A Nanobody Against a TetR Family Regulator

The surface this nanobody covers is mostly helical, with acidic and basic side chains set among hydrophobic patches. It belongs to a TetR family transcriptional regulator from Gammaproteobacteria.

Target: MTMQNKMATTRSVGRPSKKQPKISAEIIINAAIKFIDYHGFSALSMRALAKEMGINPMTIYYYFEDKECLVKSIANHLYADIKPNLSDTPSEQIKQLLTEYRGYIVRYPELTLSIFNHPNTFPEQAKRITDTLINLAMKLSLSPEQATLWVYILVDFTHGAALAVSNRQNMDNDISDINYYHQGIDALLRNLNKDYI

Starting nanobody: EVQLQASGGGFVQPGGSLRLSCAASGSTRRLISVGWFRQAPGKEREFVSAIAWYGSPTSYYADSVKGRFTISRDNSKNTVYLQMNSLRAEDTATYYCAPVLHVGGEILVLYWGQGTQVTVSS

Numbering runs sequentially along each chain, without an antibody scheme. All structures and binding outcomes here are predictions, with no measurement behind them. Each round makes substitutions in the nanobody and compares the result with the template, the best design so far.

Problem 1. How should Arg29→Tyr in CDR1 with Val109→Ile in CDR3 rank against the template?

Solution. Far below it in predicted binding. The template's Arg29 rests against target Val106 and Val165 and hydrogen-bonds to the backbone of target Arg168, while Val109's backbone bonds to target Lys34. The variant cannot be placed reliably, so neither substitution can be singled out.

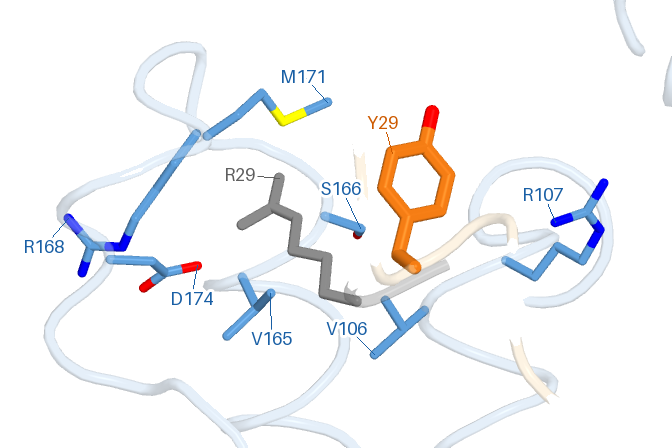
Arg29→Tyr is overlaid on the template's pose near target Val106, Val165 and Arg168, with the old side chain gray, the new orange and target residues blue. In every panel, a dashed line is a polar contact in that particular model; some don't hold up in repeat predictions, and the text doesn't count them.

Problem 2. Do His102→Leu and Glu106→Thr, both in CDR3, undermine what the template does well?

Solution. Yes, predicted binding falls sharply. His102 only grazes target Asp81 and Tyr104, and Glu106 has no lasting partner. Such sparse contacts do not explain why the variant finds no dependable pose.

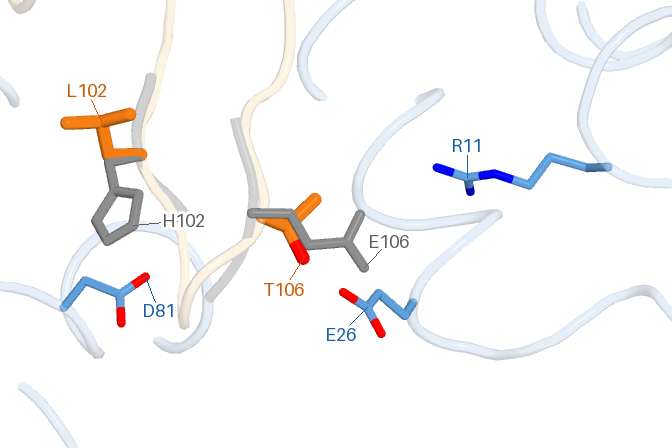
His102→Leu and Glu106→Thr are overlaid on the template's pose near target Glu26 and Asp81.

Problem 3. How does binding shift, if at all, with Ser33→Arg in CDR1, Pro57→Ser in CDR2 and Glu106→Asn in CDR3?

Solution. It is predicted to shift upward. None of the old residues holds a steady contact. Now Arg33 forms salt bridges with target Asp81 and Glu100 and a hydrogen bond with target Tyr104. Ser57 bonds to target Asn85, and Asn106 meets target Glu26 through packing and a backbone bond. The pose moves, bringing CDR1 onto target Met171 and Asp174. Adding positive charge and removing negative charge plausibly suits this acidic stretch, though the credit is shared. All three carry forward.

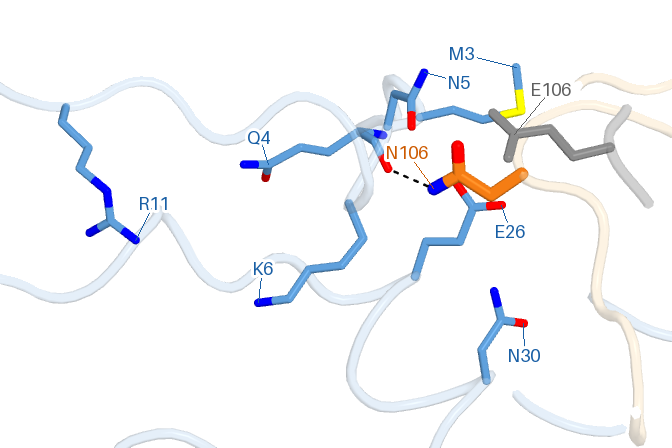
Glu106→Asn is shown near target Glu26 and Asn30.

Problem 4. Where does Arg29→Gln with Leu110→Lys in CDR3 rank against the new template?

Solution. Below it, by prediction. Arg29 lies along target Val106, Val165 and Met171 and pairs with target Asp174 and Asp177. The shorter, neutral glutamine keeps only the aspartate contacts, without salt bridges. Lys110 replaces a lightly touching leucine and sets a positive charge near target Arg107, which may add repulsion.

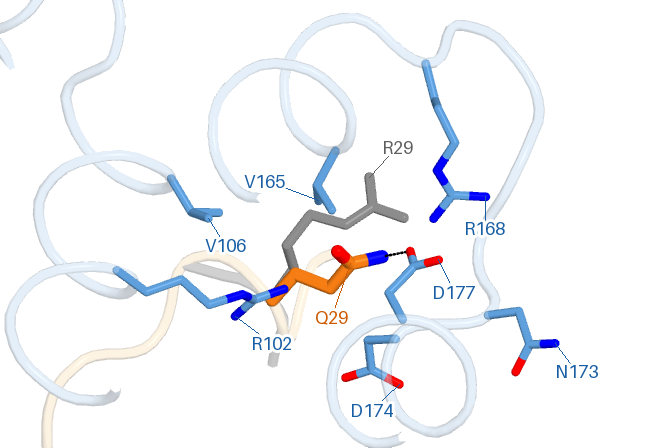
Arg29→Gln is shown among target Val106, Val165, Asp174 and Asp177.

Problem 5. Do Ile32→Asp in CDR1 and Tyr54→Thr in CDR2 weaken the template's hold?

Solution. Yes, the modelled hold is weaker. Ile32 nestles against target Gly103, Tyr104 and Arg107, whereas aspartate merely brushes the arginine. Threonine likewise loses Tyr54's packing on target Ile178. The pose moves and CDR3 gains contacts, apparently too little to repay the lost nonpolar surface.

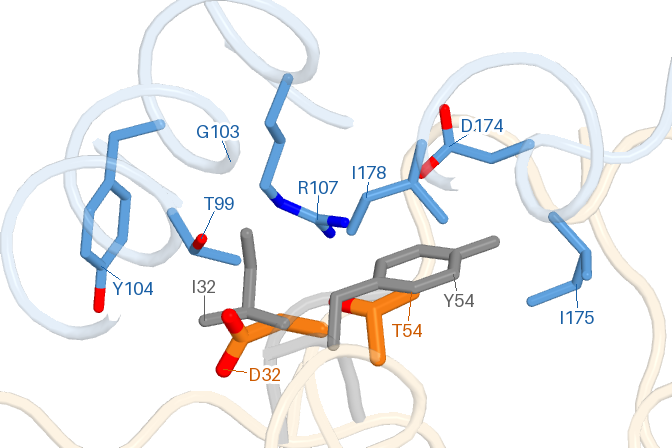
Ile32→Asp and Tyr54→Thr are shown with target Gly103, Tyr104, Arg107 and Ile178.

Problem 6. Which way, if either, does binding move with Gly105→Gln and Leu108→Tyr in CDR3?

Solution. Downward, in the prediction. Leu108 sits against target Asn30, Ile33 and Lys34, while tyrosine lies over target Lys34 and Asp37 instead. Gln105 loses glycine's faint contact with target Glu26. The nanobody shifts and its Arg33 loses both salt bridges, suggesting that added bulk here disturbs distant contacts.

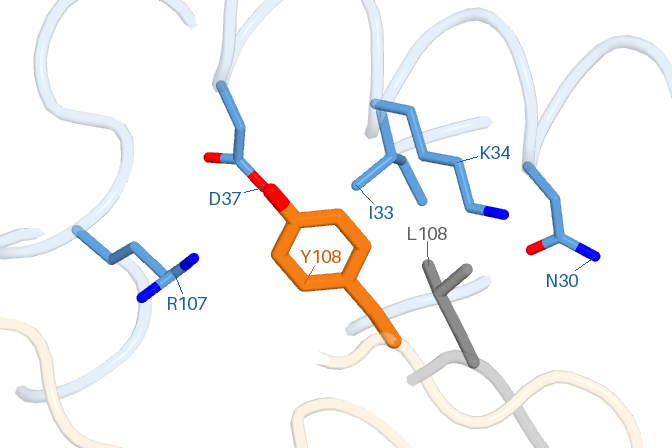
Leu108→Tyr is shown beside target Asn30, Ile33, Lys34 and Asp37.

Problem 7. How should Arg29→Tyr with Leu31→Trp, both in CDR1, be ranked?

Solution. Far below the template in predicted binding, with no trustworthy pose. Tyrosine cannot supply Arg29's salt bridges to target Asp174 and Asp177, and Leu31 only skims target Arg107. Tyr29 has now failed with two different companions, which casts suspicion on it without isolating it.

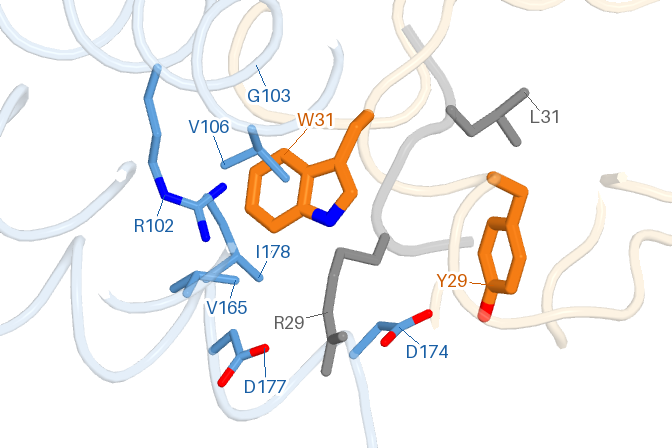
Arg29→Tyr and Leu31→Trp are overlaid on the template's pose near target Val106, Asp174 and Asp177.

Problem 8. Do Arg33→Val and Val109→Glu undercut the template?

Solution. Yes, severely, according to the prediction, and no reliable pose emerges. Valine has neither the reach nor the charge to pair with target Asp81 and Glu100. Val109 has only a glancing contact with target Lys34, so glutamate's part is unclear.

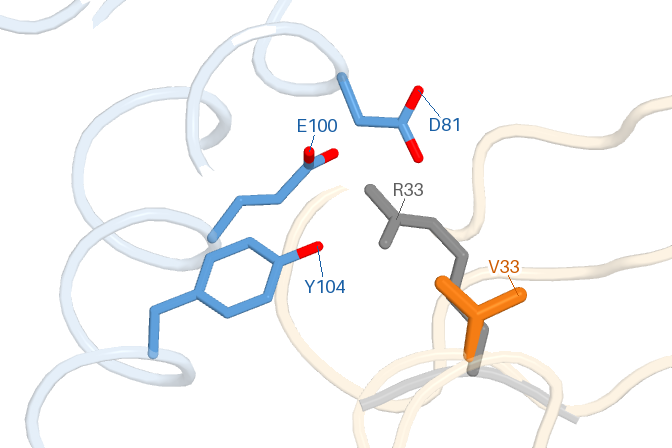
Arg33→Val is overlaid on the template's pose near target Asp81, Glu100 and Tyr104.

Problem 9. What happens to binding with Leu31→Phe in CDR1 plus Leu101→Thr and Leu108→Phe in CDR3?

Solution. It is predicted to drop steeply. Leu101 presses on target Arg107 and bonds through its backbone to target Tyr104, but threonine makes only fleeting contacts. Phe108 keeps target Asn30 while losing Ile33 and Lys34, and Phe31 finds no steady partner. In the altered pose, the nanobody's Arg30 also loses its salt bridge to target Asp37.

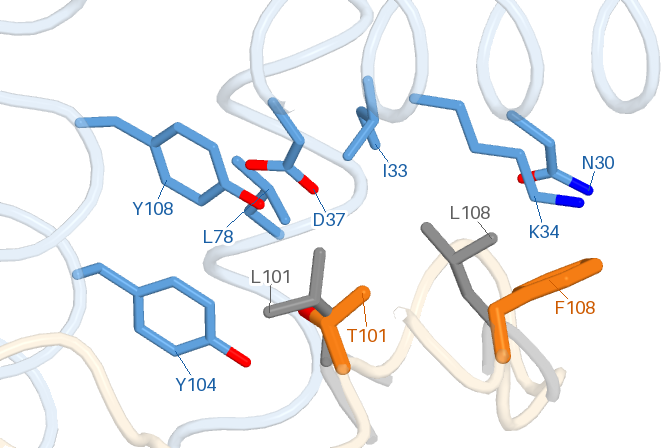
Leu101→Thr and Leu108→Phe are shown with target Asn30, Ile33, Lys34 and Tyr104.

Problem 10. Where do Ile32→Asp, Gly105→Tyr and Asn106→Tyr together rank?

Solution. Far beneath the template in computed binding, with no convincing placement. Aspartate again replaces the isoleucine that lies against target Gly103, Tyr104 and Arg107. Two large rings also replace small residues near target Glu26, where they may crowd the loop.

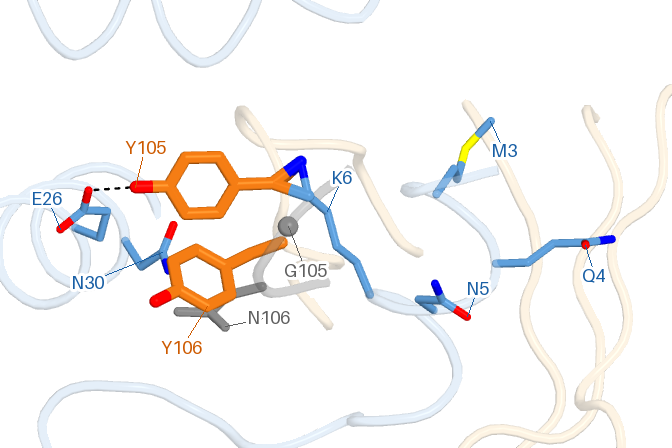
Gly105→Tyr and Asn106→Tyr are shown near target Glu26 and Asn30.

Problem 11. Do Arg33→Ser and His102→Leu erode what the template achieves?

Solution. Yes, the predicted loss is large and the pose uncertain. Serine gives up the salt bridges to target Asp81 and Glu100, and leucine replaces a histidine resting on target His77. Both Leu102 variants fare badly, hinting that this position prefers a polar side chain.

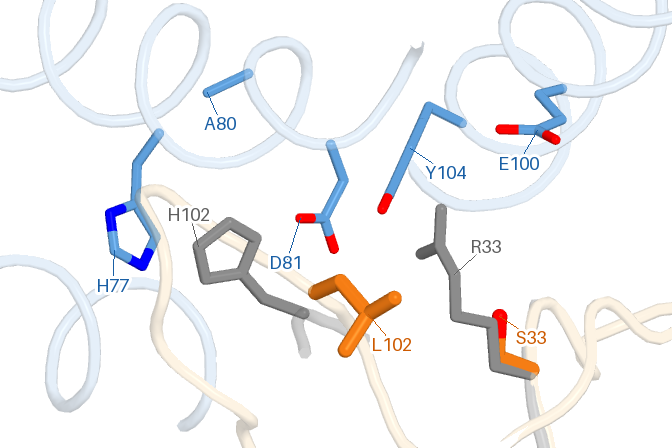
Arg33→Ser and His102→Leu are overlaid on the template's pose near target His77, Asp81 and Glu100.

Problem 12. Does binding shift with Arg33→Trp and Asn106→Asp?

Solution. Not appreciably, by prediction, so the template stays. Tryptophan only brushes arginine's partners, target Asp81, Glu100 and Tyr104, and Asp106 puts a negative charge near target Glu26. The nanobody's His102 gains a backbone bond to target Asp81, but the contacts do not really explain the tie. Arg33's salt bridges appear dispensable in this combination.

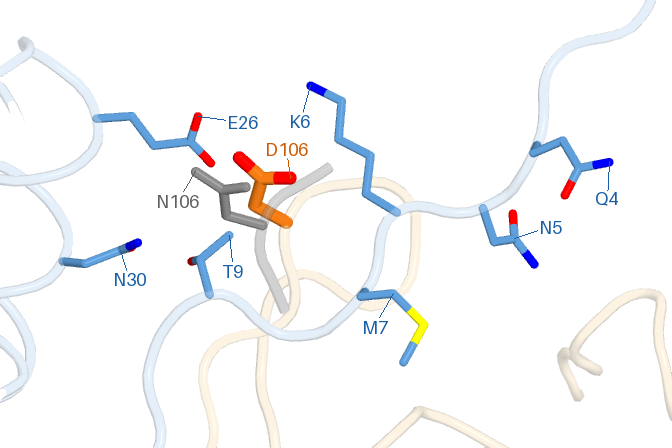
Asn106→Asp is shown near target Glu26 and Asn30.

Problem 13. How should Arg29→Ser with Leu101→Arg rank?

Solution. Far below the template in predicted binding, without a settled pose. Serine is probably too short to span the target's valines and aspartates as Arg29 does. Arg101 brings positive charge where leucine leans on target Arg107, another possible penalty.

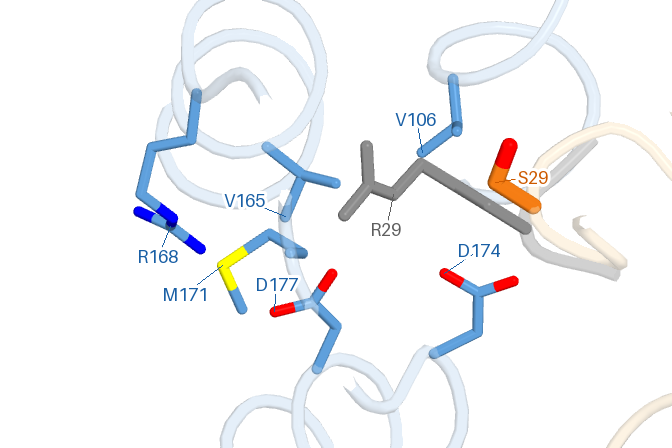
Arg29→Ser is overlaid on the template's pose near target Val106, Val165, Asp174 and Asp177.

Problem 14. Do Ile32→Glu and His102→Gln compromise the template?

Solution. Yes, predicted binding declines. Glu32 keeps target Gly103 and Tyr104 but loses isoleucine's contact with target Arg107, despite the opposite charges. Gln102 trades target His77 for Asp81, and the pose shifts. As with aspartate, an acid at position 32 seems a poor replacement for hydrophobic packing.

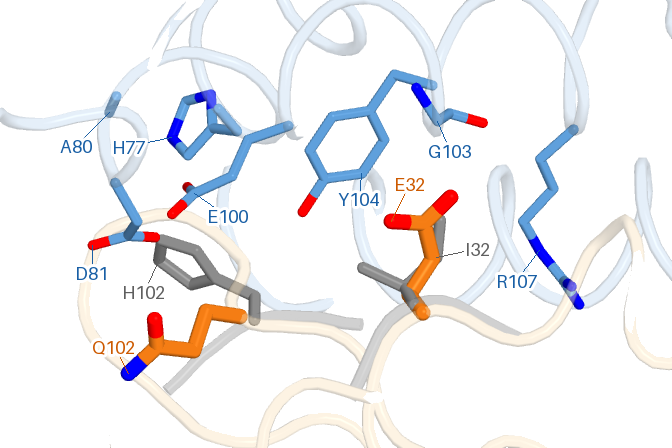
Ile32→Glu and His102→Gln are shown with target His77, Asp81, Tyr104 and Arg107.

Problem 15. How does binding respond to Tyr54→His in CDR2 and Gly104→Ser in CDR3?

Solution. It is predicted to rise. Histidine preserves tyrosine's contact with target Ile178. Serine keeps glycine's backbone bond to target Asp81 and adds one from its hydroxyl, a plausible source of the gain. The nanobody's Thr58 also reaches target Asn85, while its Arg33 releases target Glu100. Both substitutions enter the template.

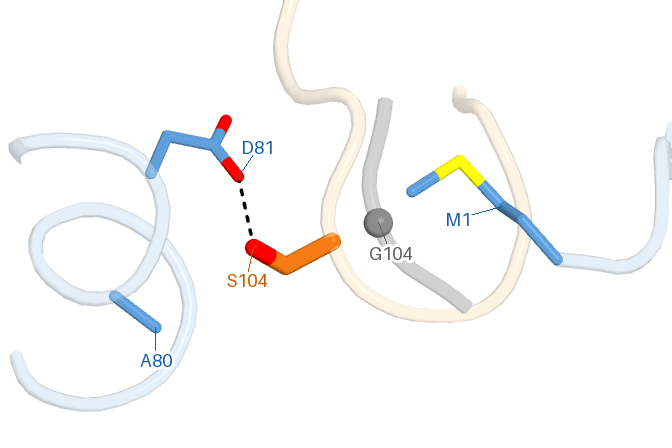
Gly104→Ser is shown beside target Ala80 and Asp81.

Problem 16. Where does His102→Ser with Ile107→Val, both in CDR3, rank against this template?

Solution. Above it in predicted binding. His102 here bonds to target Asn30 and His77 and lies against target His77 and Leu78. Serine keeps a bond to His77 and adds one to target Asp81, while Val107 gives up isoleucine's contact with target Met3. A small hydroxyl may suit this polar spot well enough to offset the lost packing. Both substitutions are kept.

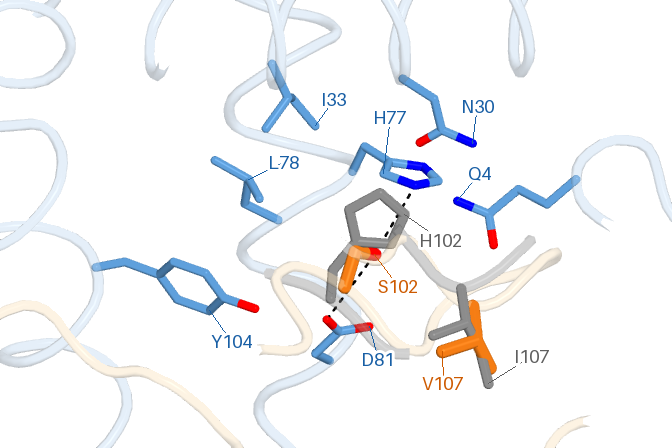
His102→Ser and Ile107→Val are shown with target Asn30, His77, Leu78 and Asp81.

Problem 17. Do Arg29→Thr and Leu108→Phe undermine the updated template?

Solution. Yes, predicted binding suffers greatly. Thr29 hydrogen-bonds to target Asp174 and the backbone of target Met171, but loses arginine's packing, including that on target Val106 and Val165. Phe108 retains leucine's partners, although nearby Leu110 loses target Asp37 and Tyr38. The new hydrogen bonds seem unable to replace the lost packing.

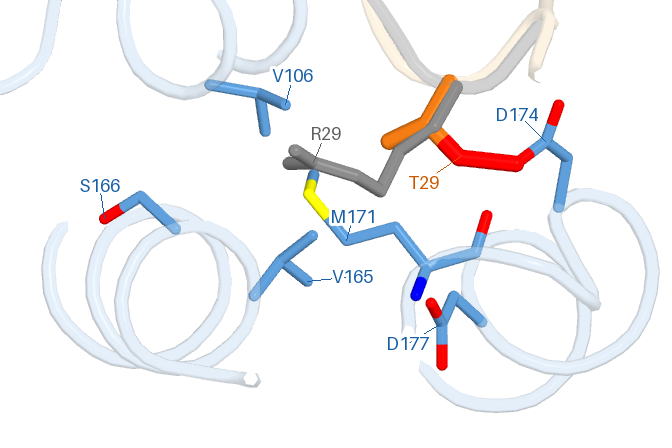
Arg29→Thr is shown among target Val106, Val165, Met171 and Asp174.

Problem 18. How does binding shift with Gly55→Glu in CDR2 plus Gly105→Thr and Val109→Thr in CDR3?

Solution. Downward, in the model. Both glycines make only slight contact. Glu55 reaches target Gln96 and Thr99 but approaches the like-charged target Glu100. Thr105 bonds to target Glu26 as the nanobody's Asn106 loses its packing there, and Thr109, like valine, just grazes target Lys34. Repulsion and displaced neighbours may outweigh the new contacts.

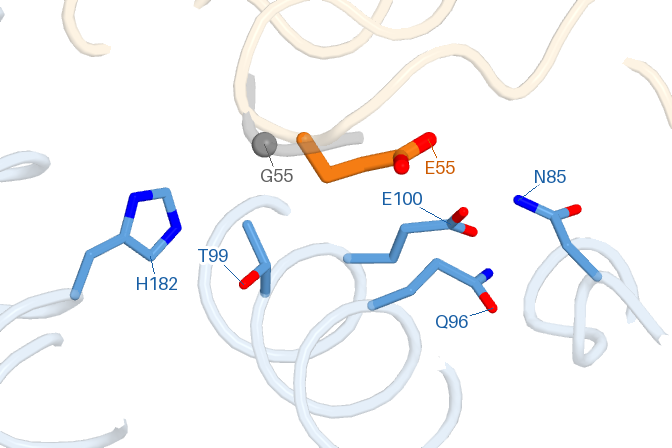
Gly55→Glu is shown near target Gln96, Thr99 and Glu100.

The best design overall comes from round 16 and carries Ser33→Arg, Tyr54→His, Pro57→Ser, His102→Ser, Gly104→Ser, Glu106→Asn and Ile107→Val. It is predicted to bind far better than the start, with a confidently modelled interface.

Final nanobody: EVQLQASGGGFVQPGGSLRLSCAASGSTRRLIRVGWFRQAPGKEREFVSAIAWHGSSTSYYADSVKGRFTISRDNSKNTVYLQMNSLRAEDTATYYCAPVLSVSGNVLVLYWGQGTQVTVSS

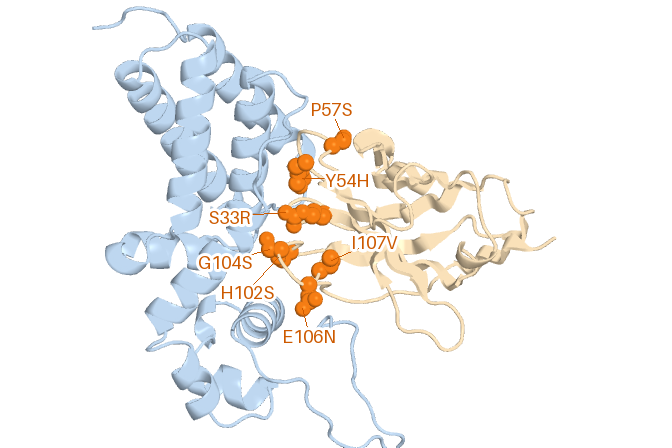
The final complex shows the target in pale blue, the nanobody in pale orange and the side chains that differ from the start as orange spheres.

What does this target want from a binder? The predictions favor small hydrogen-bond donors around target Asp81, supplied by Ser102, Ser104 and the CDR3 backbone. Arg33 joins them, although a tryptophan variant holds level. They favor a long arginine at binder position 29, lying across target Val106, Val165 and Met171, and retain Arg30, which pairs with target Asp37 and bonds to the backbone of target Arg107.

They also favor aliphatic packing: Ile32 and Leu101 against target Arg107 and its neighbours, Leu108 against target Asn30, Ile33 and Lys34, and Leu110 against target Asp37 and Tyr38. Small polar residues serve the edges, with Thr58 near target Asn85 and Asn106 near target Glu26.

The predictions disfavor variants that replace binder Arg29, put acids at 32 or 55, shrink Arg33, place leucine at 102, enlarge Gly105 or put a ring at 108. Because every substitution is tested in combination, these preferences remain inferences.